# Side-chain changes in a minibinder against a bacterial four helix bundle protein

The starting design is a 74-residue helical minibinder that rests its second and third helices against the target, a bacterial four helix bundle protein.

Target sequence: MPRLLSKTDLEERTKLFAIALIKFISTLPRSNINDVILYQLLKAGTSIGANYREANRAESKNDFKHKIGIVQKEASETQCWLELMNETDLFDKSKVLPLLNESSELLAIFTSIGKKLKGI

Starting design: VDYRKLTDEELDELSEDDARLVKKMQFVYARYEQMKDYLERAGGKATPDDVRKVRAVRDWARELGRRVERRLGQ

Backbone model:
């Protein structure tokens, strides 16, 4: 049964993104150079959902705001890596582009959440 | 001005769009340096594919550097 569109839907969406990212990375050939790129991408991309779940368990509004800032940074780094991969043809663009698009949407969502916390 | 070494305080003095571009350039250069360090340690063991990938990241970093110079260096 689907949950509300609020924080529970976003927790699921970030989880599905992490799963898709893990599946994509697991199909790629291993090398020391690939591992530099892929380790950083994996670390940042899976941290979006992990930190968002921690933000939803925050003990105060200030703690929540801080943790959303962390989520924004991880989403930004993830998007930057995927953009690099898309622009440089290092990997299959047909597989990178959907991930890039989703990471850009997640970044926009968390940026909007962060703006609401600042009272814009 | 060496934009690769701008501090957080110096970045805060830029517009949001300019700071974003400089931060992206700094991020890509840092990753290029990691990959370059690997190639130097690998010596002759680096594959042609490894070299091609590091060169691609270098070229992307340089393009971002040119964009920064066009926007901020004038």
């Amino acid at each position: 049964m689907p949950r509300l569109l609020s924080k529970t839907d976003l927790e699921e969406r970030t989880k599905l993104f992490a799963i898709a990212l893990i599946k994509f990375i697991s199909t790629l050939p291993r090398s020391n150079i690939n591992d530099v790129i892929l380790y950083q991408l994996l670390k940042a991309g899976t941290s979006i959902g992990a930190n968002y779940r921690e933000a939803n368990r925050a003990e105060s509004k200030n703690d929540f705001k801080h943790k959303i800032g962390i989520v924004q940074k991880e989403a930004s780094e993830t998007q930057c890596w995927l953009e690099l991969m898309n622009e440089t043809d290092l990997f299959d663009k047909s597989k990178v582009l959907p991930l890039l698009n989703e990471s850009s949407e997640l970044l926009a969502i968390f940026t909007s959440i962060g703006k609401k916390l600042k009272g814009i | 001005v060496d934009y690769r070494k701008l501090t957080d305080e110096e970045l805060d003095e830029l517009s949001e769009d300019d700071a974003r571009l400089v931060k992206k350039m700094q991020f890509v250069y840092a990753r290029y340096e990691q990959m370059k360090d690997y190639l130097e340690r690998a010596g002759g063991k680096a594959t042609p594919d490894d070299v091609r990938k590091v060169r691609a990241v270098r070229d992307w970093a340089r393009e971002l550097g040119r964009r920064v110079e066009r926007r901020l260096g004038q």

On binder helix 2, K24 forms a salt bridge with target E83, while F27 and R31 lie against target W81. Further along, Q34, M35 and Y38 cover the target's N32, I33, V36 and I37. On helix 3, D50, K53 and V54 gather around target I33, and A56, V57 and W60 meet the surface around target L84 and L90. All structures and shifts in binding described here are computational predictions, not experimental observations.

## Step 1: K45R

Following K45R, predicted binding to the target is essentially unaltered. Binder position 45 sits in a loop, where neither lysine nor arginine keeps a lasting contact with the target. The swap also preserves the positive charge. The starting sequence remains the working design.

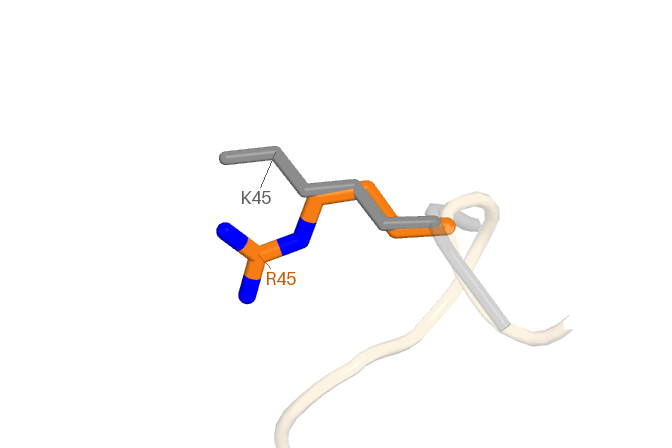
K45R, with the old side chain in gray and the new one in orange; target residues, blue in the close-ups, are too distant to be drawn here. Each close-up shows one of several predicted models, with close polar atoms joined by dashes; the discussion ignores those that don't recur across predictions.

## Step 2: Q34K

Introduced into the working design, Q34K produces no net change in modelled binding. The glutamine on binder helix 2 rests against target V36, whereas lysine only grazes it. That contact seems to contribute little when a polar side chain makes it, and Q34 stays.

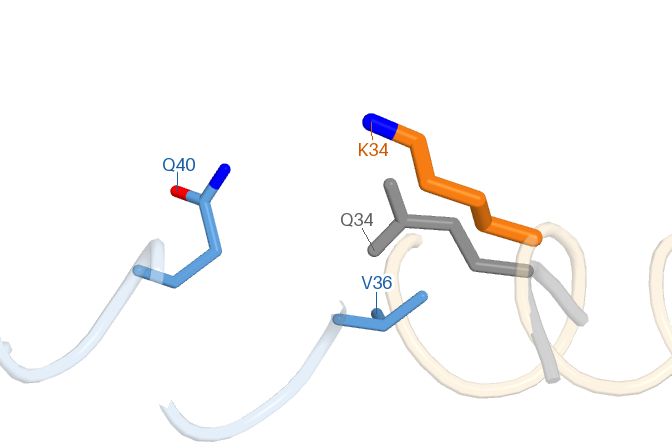
Binder change Q34K beside target V36 and Q40.

## Step 3: R31A

Adding R31A to the binder should make binding much tighter. Arginine and alanine at this helix 2 position both contact target W81. With alanine, binder Q34 gains a hydrogen bond to target Q40, although binder F27, A56 and W60 lose contact with target E77, T88 and L84, respectively.

A plausible reading is that the long, charged arginine crowds the tryptophan, while a methyl group lets the helix settle against the ring without burying a charge. R31A is carried forward.

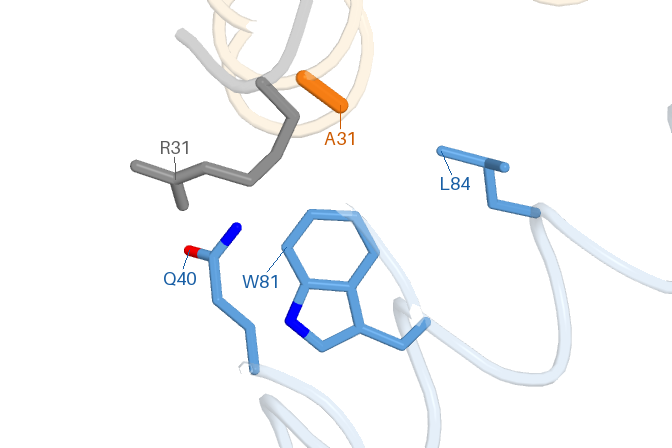
Binder change R31A with target Q40, W81 and L84.

## Step 4: Q34L

Predicted binding by the Q34L variant surpasses that of the working design. Binder position 34 gives up its hydrogen bond to target Q40, and the leucine instead nestles against target V36, Q40 and W81. Covering this largely nonpolar patch probably repays the lost bond.

Elsewhere, binder K24 switches its salt bridge from target E83 to E87. Binder L39 and A42 reach target I33 and N32, while binder M35 leaves target V36 and binder Y38 leaves target N32. Q34L joins R31A in the working design.

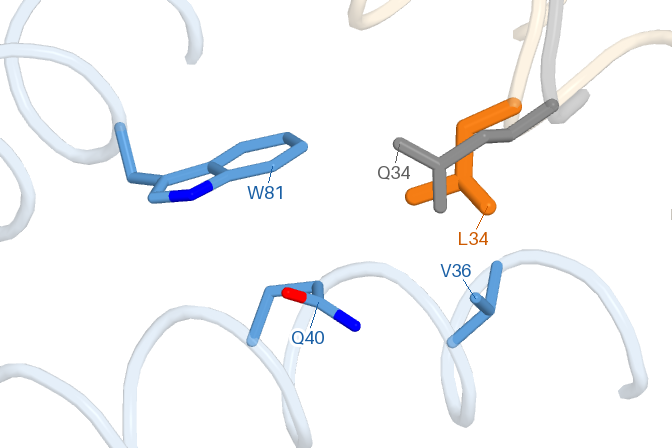
Binder change Q34L with target V36, Q40 and W81.

## Step 5: L34I and D50L

Following L34I and D50L together, predicted binding is sharply reduced. In the working design, L34 meets target V36, Q40 and W81, while D50 on helix 3 touches target I33 and hydrogen bonds to its backbone and to target S31. The variant cannot be placed reliably on the target, so there are no new contacts to interpret. A leucine side chain cannot make the aspartate's hydrogen bonds, and isoleucine branches closer to the backbone than leucine, so either change could be responsible. Neither is kept.

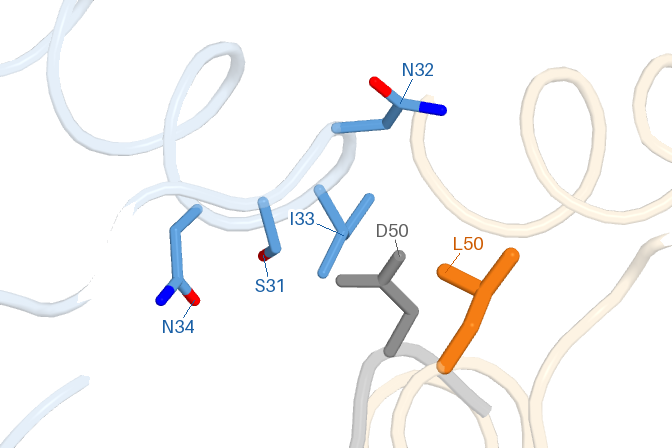
Binder change D50L with target S31, N32, I33 and N34.

## Step 6: Y38A and W60A

Introduced into the working design, Y38A and W60A produce a gain in computed binding. On helix 2, alanine keeps the tyrosine's contact with target V36. On helix 3, the tryptophan lies against target E87 and T88 and hydrogen bonds to E87, whereas alanine only brushes T88.

Binder K24 regains its salt bridge with target E83, and binder R52 and K53 gain hydrogen bonds to the target backbone at D89 and L90. Binder M35 loses target I33. Removing bulk may let both helices seat better, though the two changes cannot be credited separately. Both are carried forward.

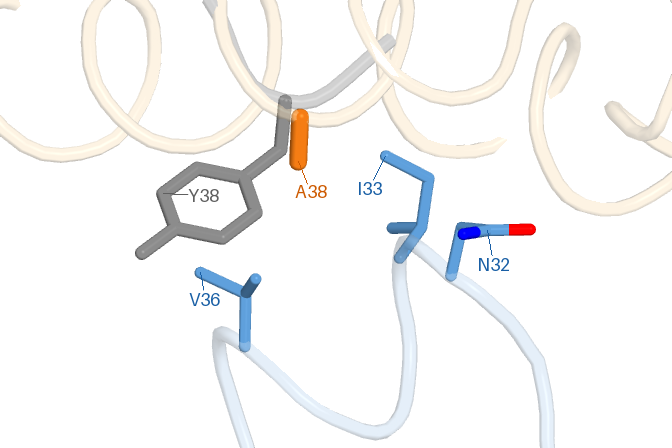
Binder change Y38A with target N32, I33 and V36.

## Step 7: A38L

Adding A38L is expected to make binding far weaker. Leucine still touches target V36, as alanine does, but its neighbors suffer: binder L34 loses target Q40 and W81, and binder L39 loses target I33. In this arrangement, the larger side chain appears to prop helix 2 away from the surface. The working design keeps A38.

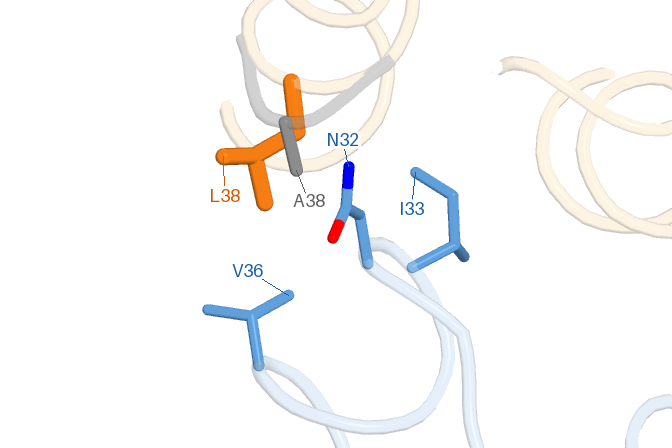
Binder change A38L with target N32, I33 and V36.

## Step 8: F27Y and G73N

Modelled binding by the variant with F27Y and G73N trails that of the working design by a wide margin. On helix 2, tyrosine keeps the phenylalanine's contacts with target C80 and W81 and adds E77. Binder loop position 73 has no persistent target contact in either form.

Binder K24, M35 and K53 gain contacts, but binder L34 loses target Q40 and W81, and binder A38 loses target V36. The added hydroxyl may shift helix 2, although an effect of replacing the flexible glycine cannot be excluded. Both changes are dropped.

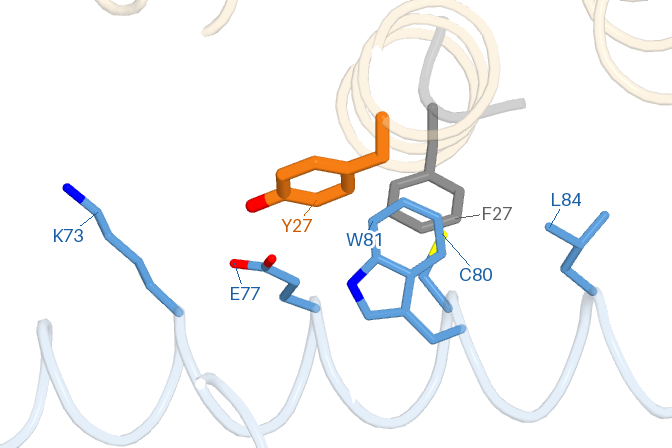
Binder change F27Y with target K73, E77, C80, W81 and L84.

## Step 9: L34N

Following L34N, computed binding is reduced. Where leucine spans target V36, Q40 and W81, asparagine only skims V36. Binder M35 picks up target V36, but binder A38, A42 and K53 lose target V36, N32 and I33, respectively. Asparagine resembles leucine in outline, which suggests that its polarity suits this patch poorly. L34 stays.

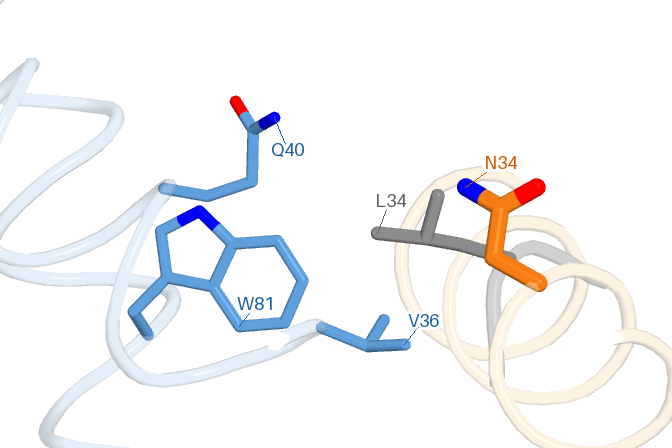
Binder change L34N with target V36, Q40 and W81.

## Step 10: K45R

Introduced into the current working design, K45R produces no appreciable change in predicted binding. This binder loop now lies near target N32, but lysine and arginine each make only glancing contact with it. The position seems too peripheral for the swap to matter, and K45 is retained.

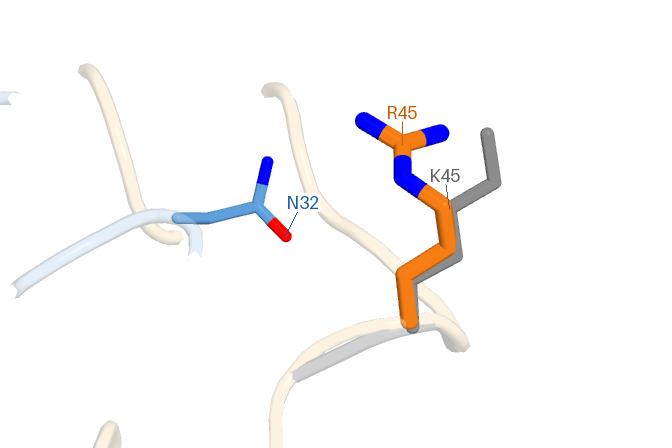
Binder change K45R beside target N32.

## Step 11: F27V

Adding F27V should make binding much weaker. Valine still meets target C80 and W81 and also touches E77, yet binder L34, A42 and K53 lose target W81, N32 and I33, respectively. New salt bridges from binder D8 and E16 to target K73 and K115 do not compensate. A small branched side chain probably cannot replace the broad phenyl face, and the binder may tilt as a result. F27 stays.

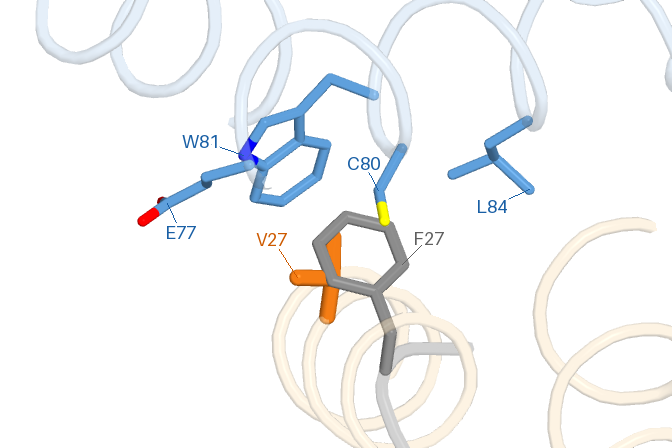
Binder change F27V with target E77, C80, W81 and L84.

## Step 12: L34P

Predicted binding by the L34P variant falls short of that of the working design. Proline retains target V36 but lacks leucine's reach to Q40 and W81. Binder A38 slides from target V36 to I33, binder M35 gains target V36, and binder A42 and K53 lose target N32 and I33. Proline also has no backbone amide hydrogen, so it may distort helix 2. The change is set aside.

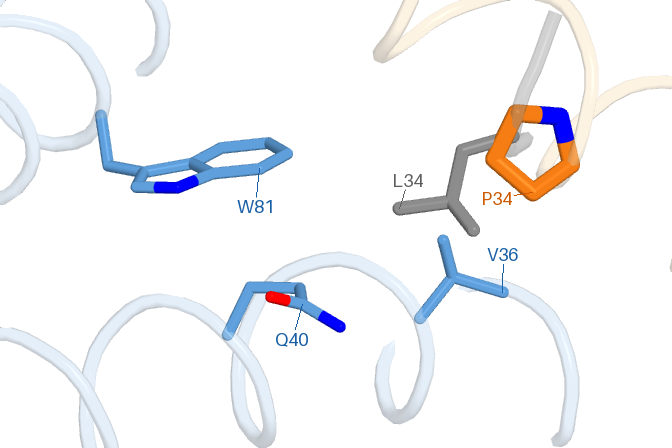
Binder change L34P with target V36, Q40 and W81.

## Step 13: L34F and D50T

Following L34F and D50T, modelled binding is greatly reduced. Phenylalanine keeps target V36 and Q40 but misses W81. Threonine stays against target I33 without the aspartate's hydrogen bond to target S31. Binder M35 replaces L39 against target I33, and binder K53 loses its bond to the backbone of target L90. An ill-fitting ring and the missing hydrogen bonds could both contribute. Neither change is kept.

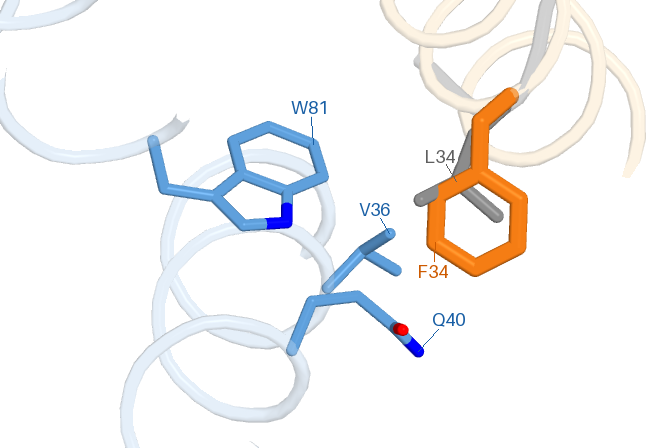
Binder change L34F with target V36, Q40 and W81.

## Step 14: D50Q

Introduced into the working design, D50Q produces a loss in predicted binding. Glutamine touches target S31 and I33 but does not reproduce the aspartate's hydrogen bond to S31. Binder K53 also loses its bond to target N34, and binder A42 leaves target N32. The short carboxylate seems better placed to accept a bond from the serine than the longer, neutral amide. D50 stays.

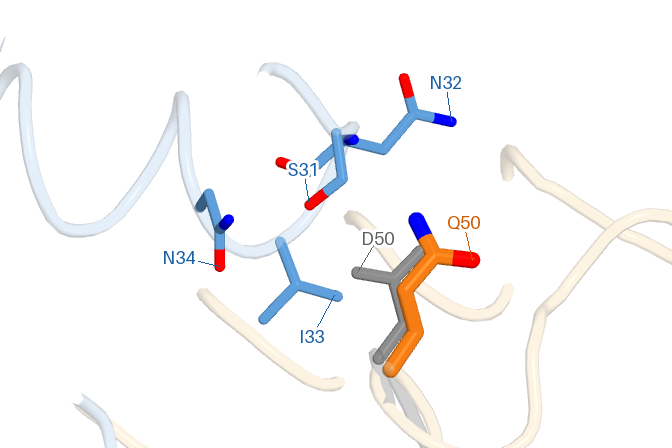
Binder change D50Q with target S31, N32, I33 and N34.

## Step 15: L39I

Adding L39I should leave binding about the same. Leucine on helix 2 sits against target I33, while isoleucine hardly reaches it. Binder M35 comes into contact with that same target residue, perhaps making up the difference. The working design keeps L39.

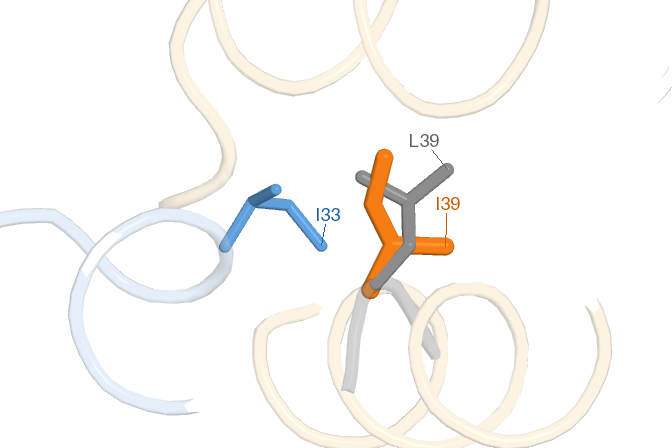
Binder change L39I beside target I33.

## Step 16: K53H

Computed binding by the K53H variant lags far behind that of the working design. Lysine on helix 3 lies along target I33, L90 and F91, and hydrogen bonds to target N34 and the L90 backbone. Histidine keeps only the N34 bond and the packing against L90.

Binder R52 also loses its bond to target D89, and helix 2 contacts shift toward target I33 from N32 and V36. The short, rigid ring probably cannot span this site as lysine does. K53 stays.

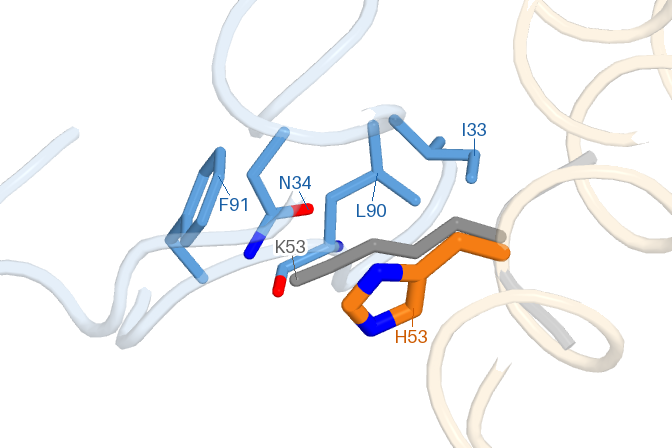
Binder change K53H with target I33, N34, L90 and F91.

## Step 17: K53I

Following K53I, predicted binding drops steeply. Isoleucine retains contact with target I33 and L90 but loses F91 and the lysine's hydrogen bonds. Binder L34, A38 and R52 also lose their links to target W81, V36 and D89, respectively. Nonpolar contact alone appears insufficient here, and the change is not kept.

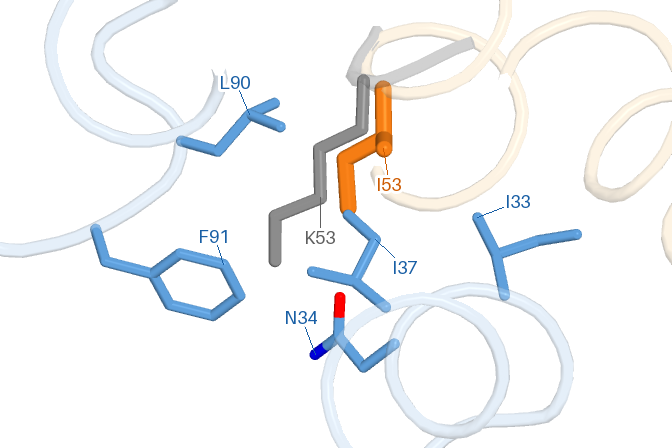
Binder change K53I with target I33, N34, I37, L90 and F91.

## The final design

The best design in the series is the one from step 6, carrying R31A, Q34L, Y38A and W60A. It is predicted to bind far better than the starting design, and its interface is modelled with confidence.

Final design: VDYRKLTDEELDELSEDDARLVKKMQFVYAAYELMKDALERAGGKATPDDVRKVRAVRDAARELGRRVERRLGQ

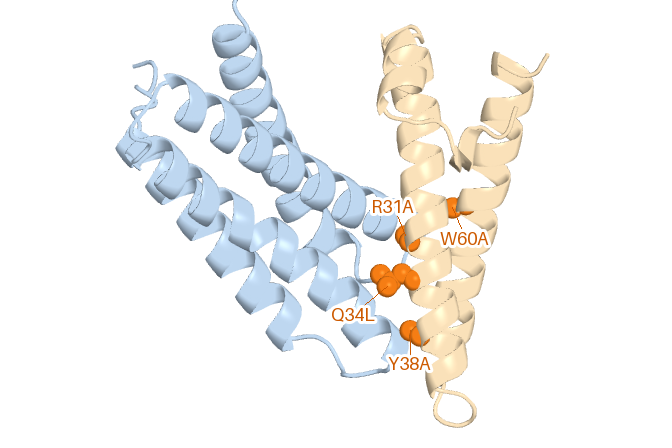
The whole final complex, with the target in pale blue, the binder in pale orange and the side chains that differ from the start as orange spheres.

## What this target wants from a binder

Along binder helix 2, the predictions favor nonpolar side chains of closely matched size: phenylalanine at 27 against target C80 and W81, alanine at 31 against target W81, and leucine at 34 across target V36, Q40 and W81. Alanine is preferred to leucine at 38, while alanine at 60 is supported only in combination with Y38A.

On helix 3, they favor polar groups with suitable reach. Aspartate at 50 bonds to target S31. Lysine at 53 lays its carbon chain along target I33, L90 and F91 while bonding to target N34 and the L90 backbone. Binder K24, R52, V28, M35, V54 and V57 add further contacts, but their preferences are untested.

Conservative swaps at binder positions 39 and 45 make little predicted difference. The choices to avoid are valine at 27, arginine at 31, a polar residue or proline at 34, leucine at 38, glutamine at 50, and histidine or isoleucine at 53. F27Y, L34I, L34F, D50L and D50T are suspect too, though each appears only alongside another change.